Mutations in a minibinder against a CheW-like protein

The target was a CheW-like domain-containing protein from an unclassified Clostridium, possibly a single domain of it. The site considered here spanned strands, loops and a helix.

Target sequence: MNREKEGCRMEIETARELLCFSSDGAYYAVDFLDIVEICIHIRLQFVPRQPEHFCGVFYYKGMIVPVVRLGGRREEMPDGNATVLVVKGKPDLFGILLPGSPWMESVEEKHLAKDHSGAVIPERWAAKGIYWKHDRMICLLDIDRSKEMLSADVRI

Starting minibinder, 87 residues: GKKAKKLIDKLKSLLSEFLDFAKKNGFSPENMYLKNIAGGPKRDIKALKETKDEKEKKKLEKYLEEQIEWLEKNIDDFKQEKLIKKQ

A model of the two together, with the target as the first chain:
């Protein structure tokens, strides 16, 4: 419900810029503030015996960046022409393999519907909520929580 | 039988060396890269210990060999400070 009756409050509407992409018939977004860079033509380095969602690693400005895909299905490495969305995960960076061409949307932060029970959220990913834009349901990914869920158990 | 045990012991040793070096250089145990490096070996070692299928045993032994080779190479790169940068 629009709360324009609160017009005695003089606040600037806060816009949120989203990088959007489609995967398996659903729409997802990453907050532009969580994005470090979109890297194209990336050749991922193979790491043996990794979980299905792990695509490999690549060197990024002196760092090794692990790259993951949505959905978690095991696939062969991309043929040296991957597009990788590098995101700010605490404490480290990671990359998201983009399946196709992304686009930008501008939304108002207050319009985030936190109830995302109707959204398709891939295994090991978390969402902050959904935005409706141009009659599309766009699931805003929670990068920090998703990083925690994507990690393998390192105990020996 | 004896080959599998040697591979398991060697892989565990290399993995411990890699993770210990990363820890000494300030990497968190929650680091996604380190967790992913450890996860594959742990799963394959367990599977190799439990399987009775000879084909599966040979496949898992090859996986362990591949992981050993990868760790040997990357431990050298890690020590040269090319692979892992402290955040």
């Amino acid at each position: 419900m629009n709360r324009e009756k609160e017009g005695c409050r003089m606040e600037i509407e806060t816009a949120r810029e989203l990088l959007c992409f489609s995967s398996d018939g659903a729409y997802y977004a990453v907050d532009f503030l969580d994005i470090v860079e979109i890297c194209i033509h990336i050749r991922l380095q193979f790491v043996p015996r990794q979980p299905e969602h792990f695509c490999g690693v690549f060197y990024y400005k002196g760092m090794i960046v692990p790259v993951v895909r949505l959905g978690g299905r095991r696939e062969e490495m991309p043929d040296g022409n991957a597009t990788v969305l590098v995101v700010k995960g605490k404490p480290d960076l990671f990359g998201i393999l983009l399946p196709g061409s992304p686009w930008m949307e501008s939304v108002e932060e207050k319009h985030l519907a936190k109830d995302h029970s109707g959204a398709v959220i891939p295994e090991r990913w978390a969402a902050k909520g959904i935005y409706w834009k141009h009659d599309r349901m766009i699931c805003l990914l929670d990068i920090d929580r998703s990083k925690e869920m994507l990690s393998a158990d390192v105990r020996i | 039988g004896k080959k599998a045990k040697k591979l398991i012991d060697k892989l565990k040793s290399l993995l411990s060396e890699f993770l210990d070096f990363a820890k000494k250089n300030g990497f968190s145990p929650e680091n996604m890269y380190l967790k992913n490096i450890a996860g594959g070996p742990k799963r394959d070692i367990k599977a190799l210990k439990e399987t009775k299928d000879e084909k599966e045993k040979k496949k898992l032994e090859k996986y362990l060999e591949e992981q050993i080779e990868w760790l040997e190479k990357n431990i050298d790169d890690f020590k040269q400070e090319k692979l892992i940068k402290k955040q």

All structures and outcomes were computed rather than measured, so real binding may differ.

The starting design had no reliable placement on the target, which left its contacts unknown. The first variant changed Y to I at position 63, in the binder's third helix. For predicted binding, the mutation was detrimental. I63 could not be placed reliably either, so no contact explained the decline.

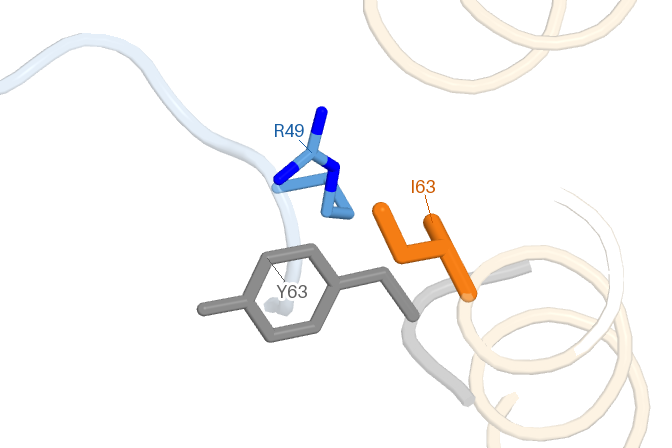
Y to I at position 63 near target R49, with the old side chain gray, the new one orange and target residues blue. Dashes in these pictures mark polar contacts in a single prediction; the description keeps to bonds found in a majority of the models.

The next variant changed E to F at position 66, also in helix 3 and without known partners. It was predicted to bind worse. An aromatic ring had replaced a charge, but the pose remained uncertain and the cause unclear.

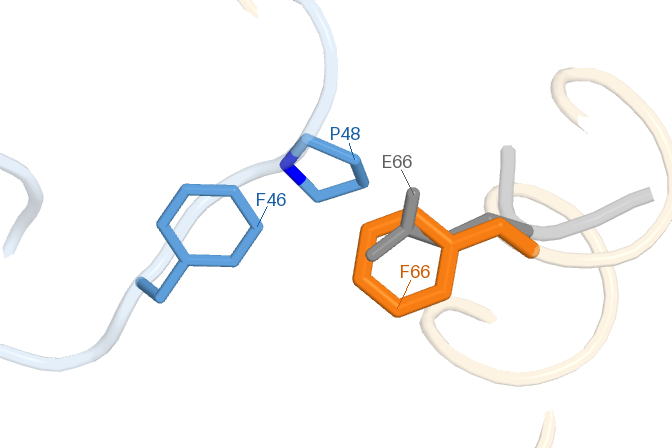
E to F at position 66, with target F46 and P48.

In helix 2, Y to D at position 33 replaced a ring of unknown contacts with a short acid. Bearing this mutation, the binder was expected to bind less strongly. Losing nonpolar surface may have mattered, though there was no dependable pose to confirm it.

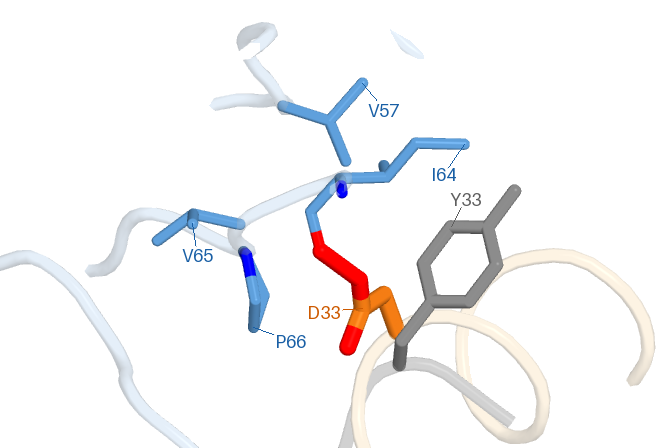
Y to D at position 33, with target V57, I64, V65 and P66.

D to L at position 44 removed a helix 2 charge whose partners were also undetermined. Modelled binding was weaker than that of the best design so far. The placement stayed unresolved, and the acid may have offered a polar interaction that leucine could not.

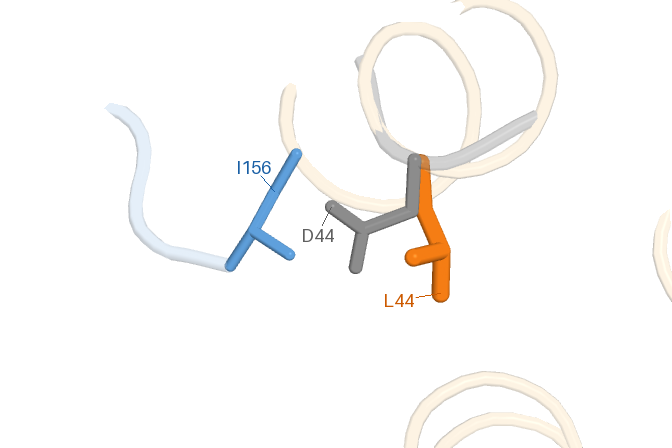
D to L at position 44, with target I156 and the old binder laid onto the new pose.

M to I at position 32 exchanged a flexible helix 2 side chain, with no assignable contacts, for a branched one. The variant ranked alongside the best design so far in predicted binding. It too lacked a settled pose and was not kept.

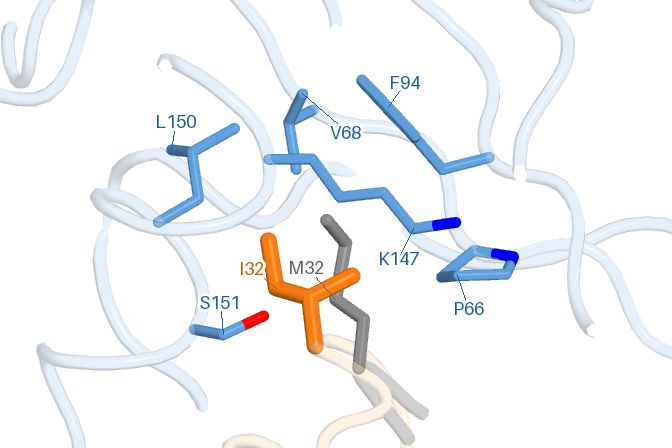
M to I at position 32, with target P66, F94, K147 and L150.

W to M at position 70 removed a large helix 3 ring whose contacts were unknown. When it was introduced, computed binding declined. The uncertain pose offered no explanation.

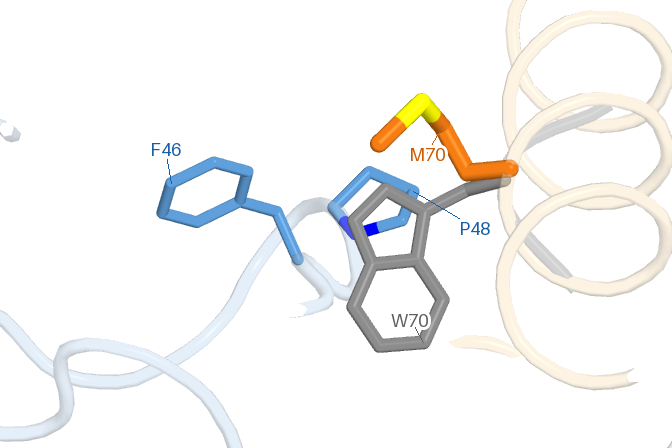
W to M at position 70, with target F46 and P48 and the old binder laid onto the new pose.

Still on the starting design, I to T at position 37 altered another helix 2 residue without defined partners. For predicted binding, this was highly beneficial. The binder now had a credible pose, although T37 only grazed target V47. A smaller, more polar side chain may have let the helix settle, but that faint contact did not explain so large a gain. T37 was carried forward.

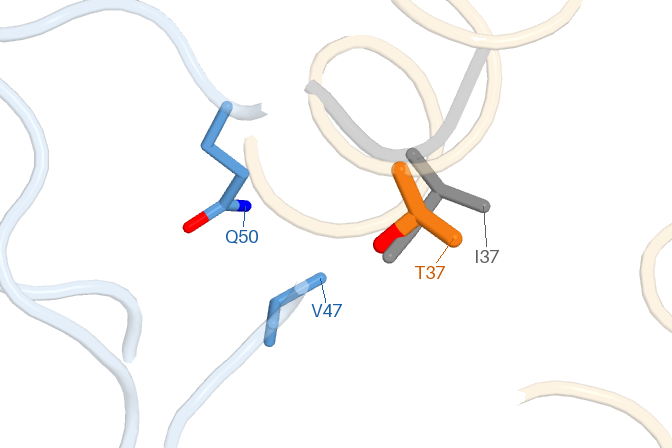
I to T at position 37, with target V47 and Q50.

The next variant combined N to Y at position 36, G to A at position 40 and Y to F at position 63. N36 had rested on target F54 and hydrogen-bonded to the A152 backbone. G40 had brushed target R49, and Y63 had packed against it. This variant was predicted to bind better, and all three mutations were kept.

Y36 lay against target Q50, P51, H53 and F54, hydrogen-bonding to H53, to the L150 backbone and, through its own backbone, to Q50. A40 and F63 both leaned on target R49. Elsewhere, binder K35, R43 and E66 gained contacts, while L19 and K23 left target I156. Tyrosine's ring and hydroxyl plausibly suited this partly aromatic, partly polar patch, but no mutation could be credited alone.

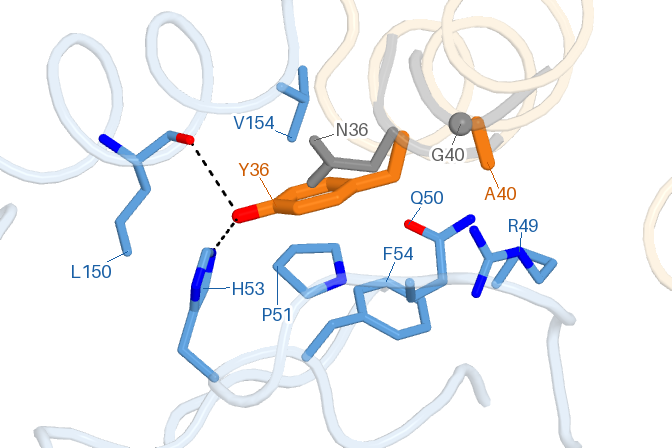
N to Y at position 36 and G to A at position 40, with target R49, Q50, P51, H53, F54 and L150.

Y to H at position 33 came with K to I at position 82 and K to N at position 86. Y33 had covered target V57, I64 and P66. In the binder's tail, K82 had skimmed target Y59 and G62, and K86 target M63. With these mutations, the binder was expected to bind less strongly. H33 kept I64 and P66 but lost V57, I82 only brushed G62, and N86 had no lasting contact. A smaller, more polar ring may have suited the hydrophobic patch less, consistent with the earlier aspartate, though the tail mutations could have contributed.

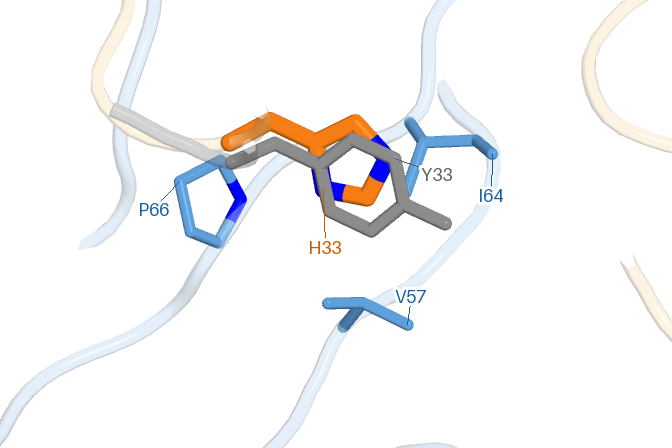
Y to H at position 33, with target V57, I64 and P66.

N to D at position 31 changed a loop residue that had packed against target D92 and hydrogen-bonded to it. Modelled binding was weaker than that of the best design so far. D31 put a negative charge beside D92, probably trading a hydrogen bond for repulsion.

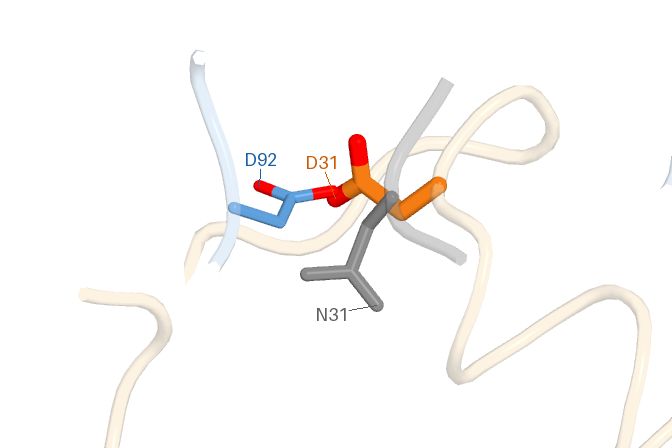
N to D at position 31, with target D92.

L to Q at position 83 changed a tail residue that had lain on target Y59 and I64. The prediction ranked this variant level with the best design so far, and L83 stayed. Q83 made no persistent contact, but binder F78 now met target I64, perhaps compensating.

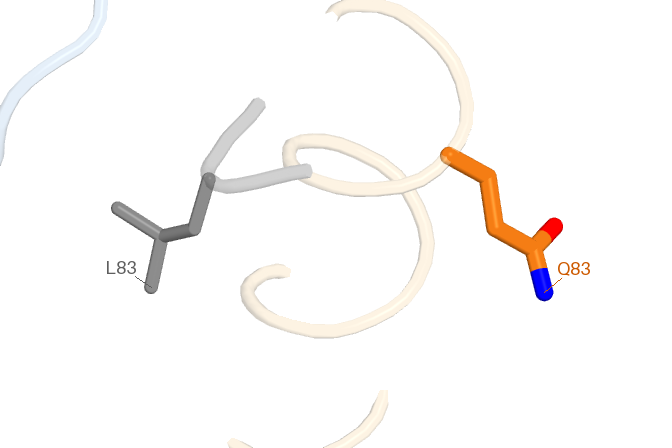
L to Q at position 83, with the old binder laid onto the new pose and no target residue near enough to draw.

Next came N to Y at position 31, G to Y at position 39 and K to M at position 86. N31 had hydrogen-bonded to target D92, G39 had lacked a regular partner, and K86 had grazed target M63. When these were introduced, computed binding declined sharply. Y31 touched D92 without the hydrogen bond, Y39 met target P51 and V154, and M86 held no contact. Binder Y36 also lost its bond to the target L150 backbone. The added bulk may have disturbed these polar contacts, though the mutations' effects could not be separated.

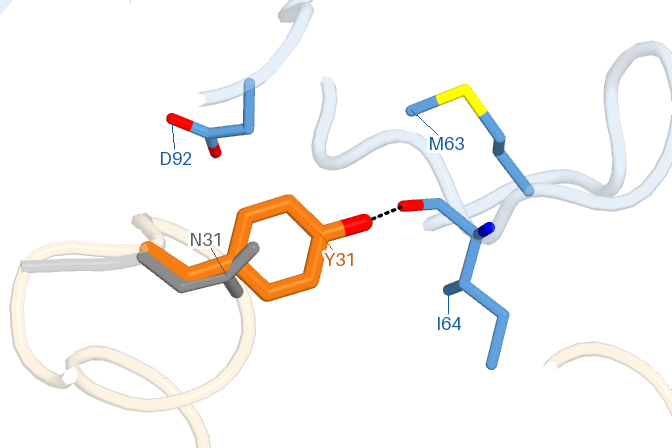
N to Y at position 31, with target M63, I64 and D92.

W to H at position 70 replaced a ring that had sat on target V47 and P48 and hydrogen-bonded to the F46 backbone. For predicted binding, the mutation was beneficial, and it was kept. H70 retained the packing without that bond. Binder F27 gained target I64 and binder K35 gained contacts with target S151 and V154, while N31, Y33 and Y36 lost some packing. A compact ring may have allowed better seating. Methionine, which has no ring, had fared worse, though in the starting design.

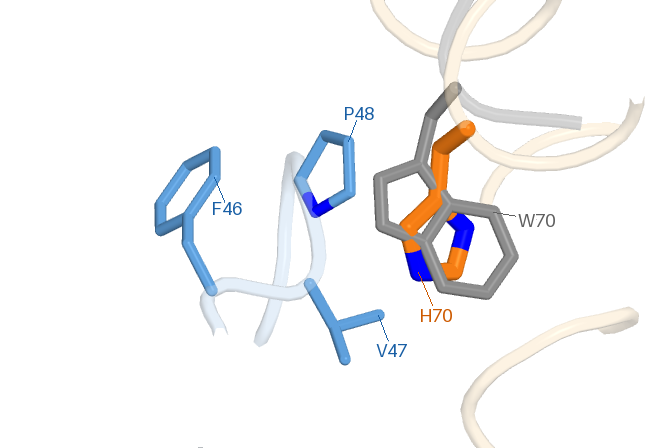
W to H at position 70, with target F46, V47 and P48.

A to G at position 22 was combined with M to I at position 32 and G to A at position 39. A22, in helix 1, had made no stable target contact. M32 had nestled among target P66, F94, K147 and L150, and G39 had brushed target V154 and R155. The variant was predicted to bind far worse. I32 kept the same partners, while G22 and A39 had none. The contacts did not clearly explain the size of the drop. Glycine may have loosened helix 1, or either of the other residues may have fitted poorly.

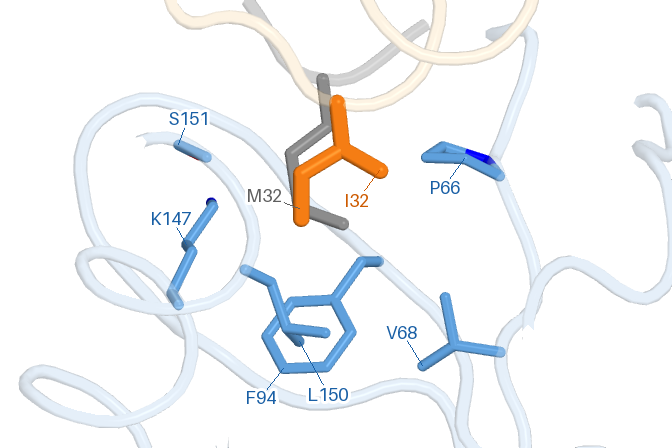
M to I at position 32, with target P66, V68, F94, K147, L150 and S151.

M to I at position 32 was then made alone, again replacing the methionine lodged against target P66, F94, K147 and L150. Bearing it, the binder was expected to bind far less strongly. The reliable pose was lost, suggesting that branched isoleucine could not fit where flexible methionine did. The same mutation had probably been neutral earlier because there was no settled interface to disrupt.

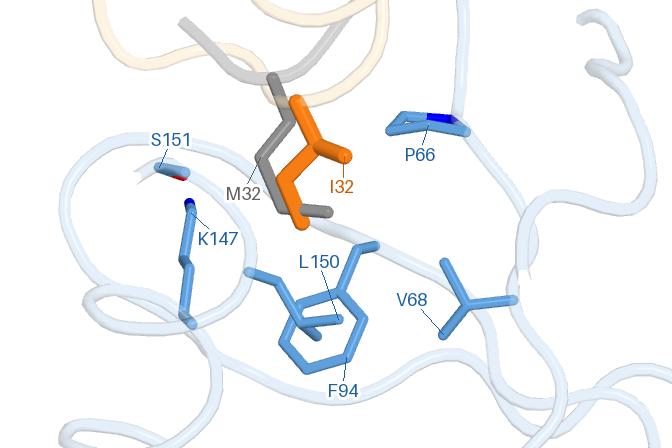
M to I at position 32, with target P66, F94, K147 and L150.

The best design overall carried T37, Y36, A40, F63 and H70. It had a confidently modelled interface and was predicted to bind far better than the start.

Final sequence: GKKAKKLIDKLKSLLSEFLDFAKKNGFSPENMYLKYTAGAPKRDIKALKETKDEKEKKKLEKFLEEQIEHLEKNIDDFKQEKLIKKQ

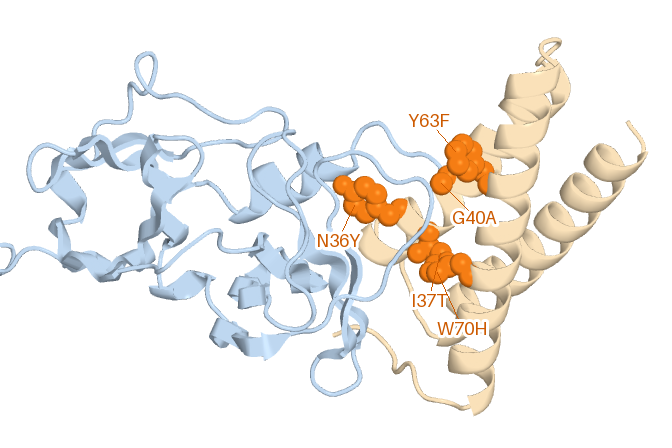
The final complex, with the target pale blue, the binder pale orange and side chains that differ from the start as orange spheres.

The predictions favored an interface centered on binder helix 2: flexible methionine at 32 against target P66, F94 and L150, and tyrosine at 33 over target I64 and P66. Just before the helix, they favored a neutral hydrogen-bond donor at 31, facing target D92. Threonine was preferred to isoleucine at 37. Y36, A40 and F63 were favored as a set, with the tyrosine by target H53 and F54 and the other two against R49, which also formed a salt bridge with binder D44. In helix 3, a compact ring at 70 suited target V47 and P48.

The predictions argued against an acid at 31, isoleucine at 32, a smaller polar residue at 33, and the hydrophobic replacements tried for D44 and E66. Enlarging G39 also looked unfavorable, though it was only tried alongside other mutations.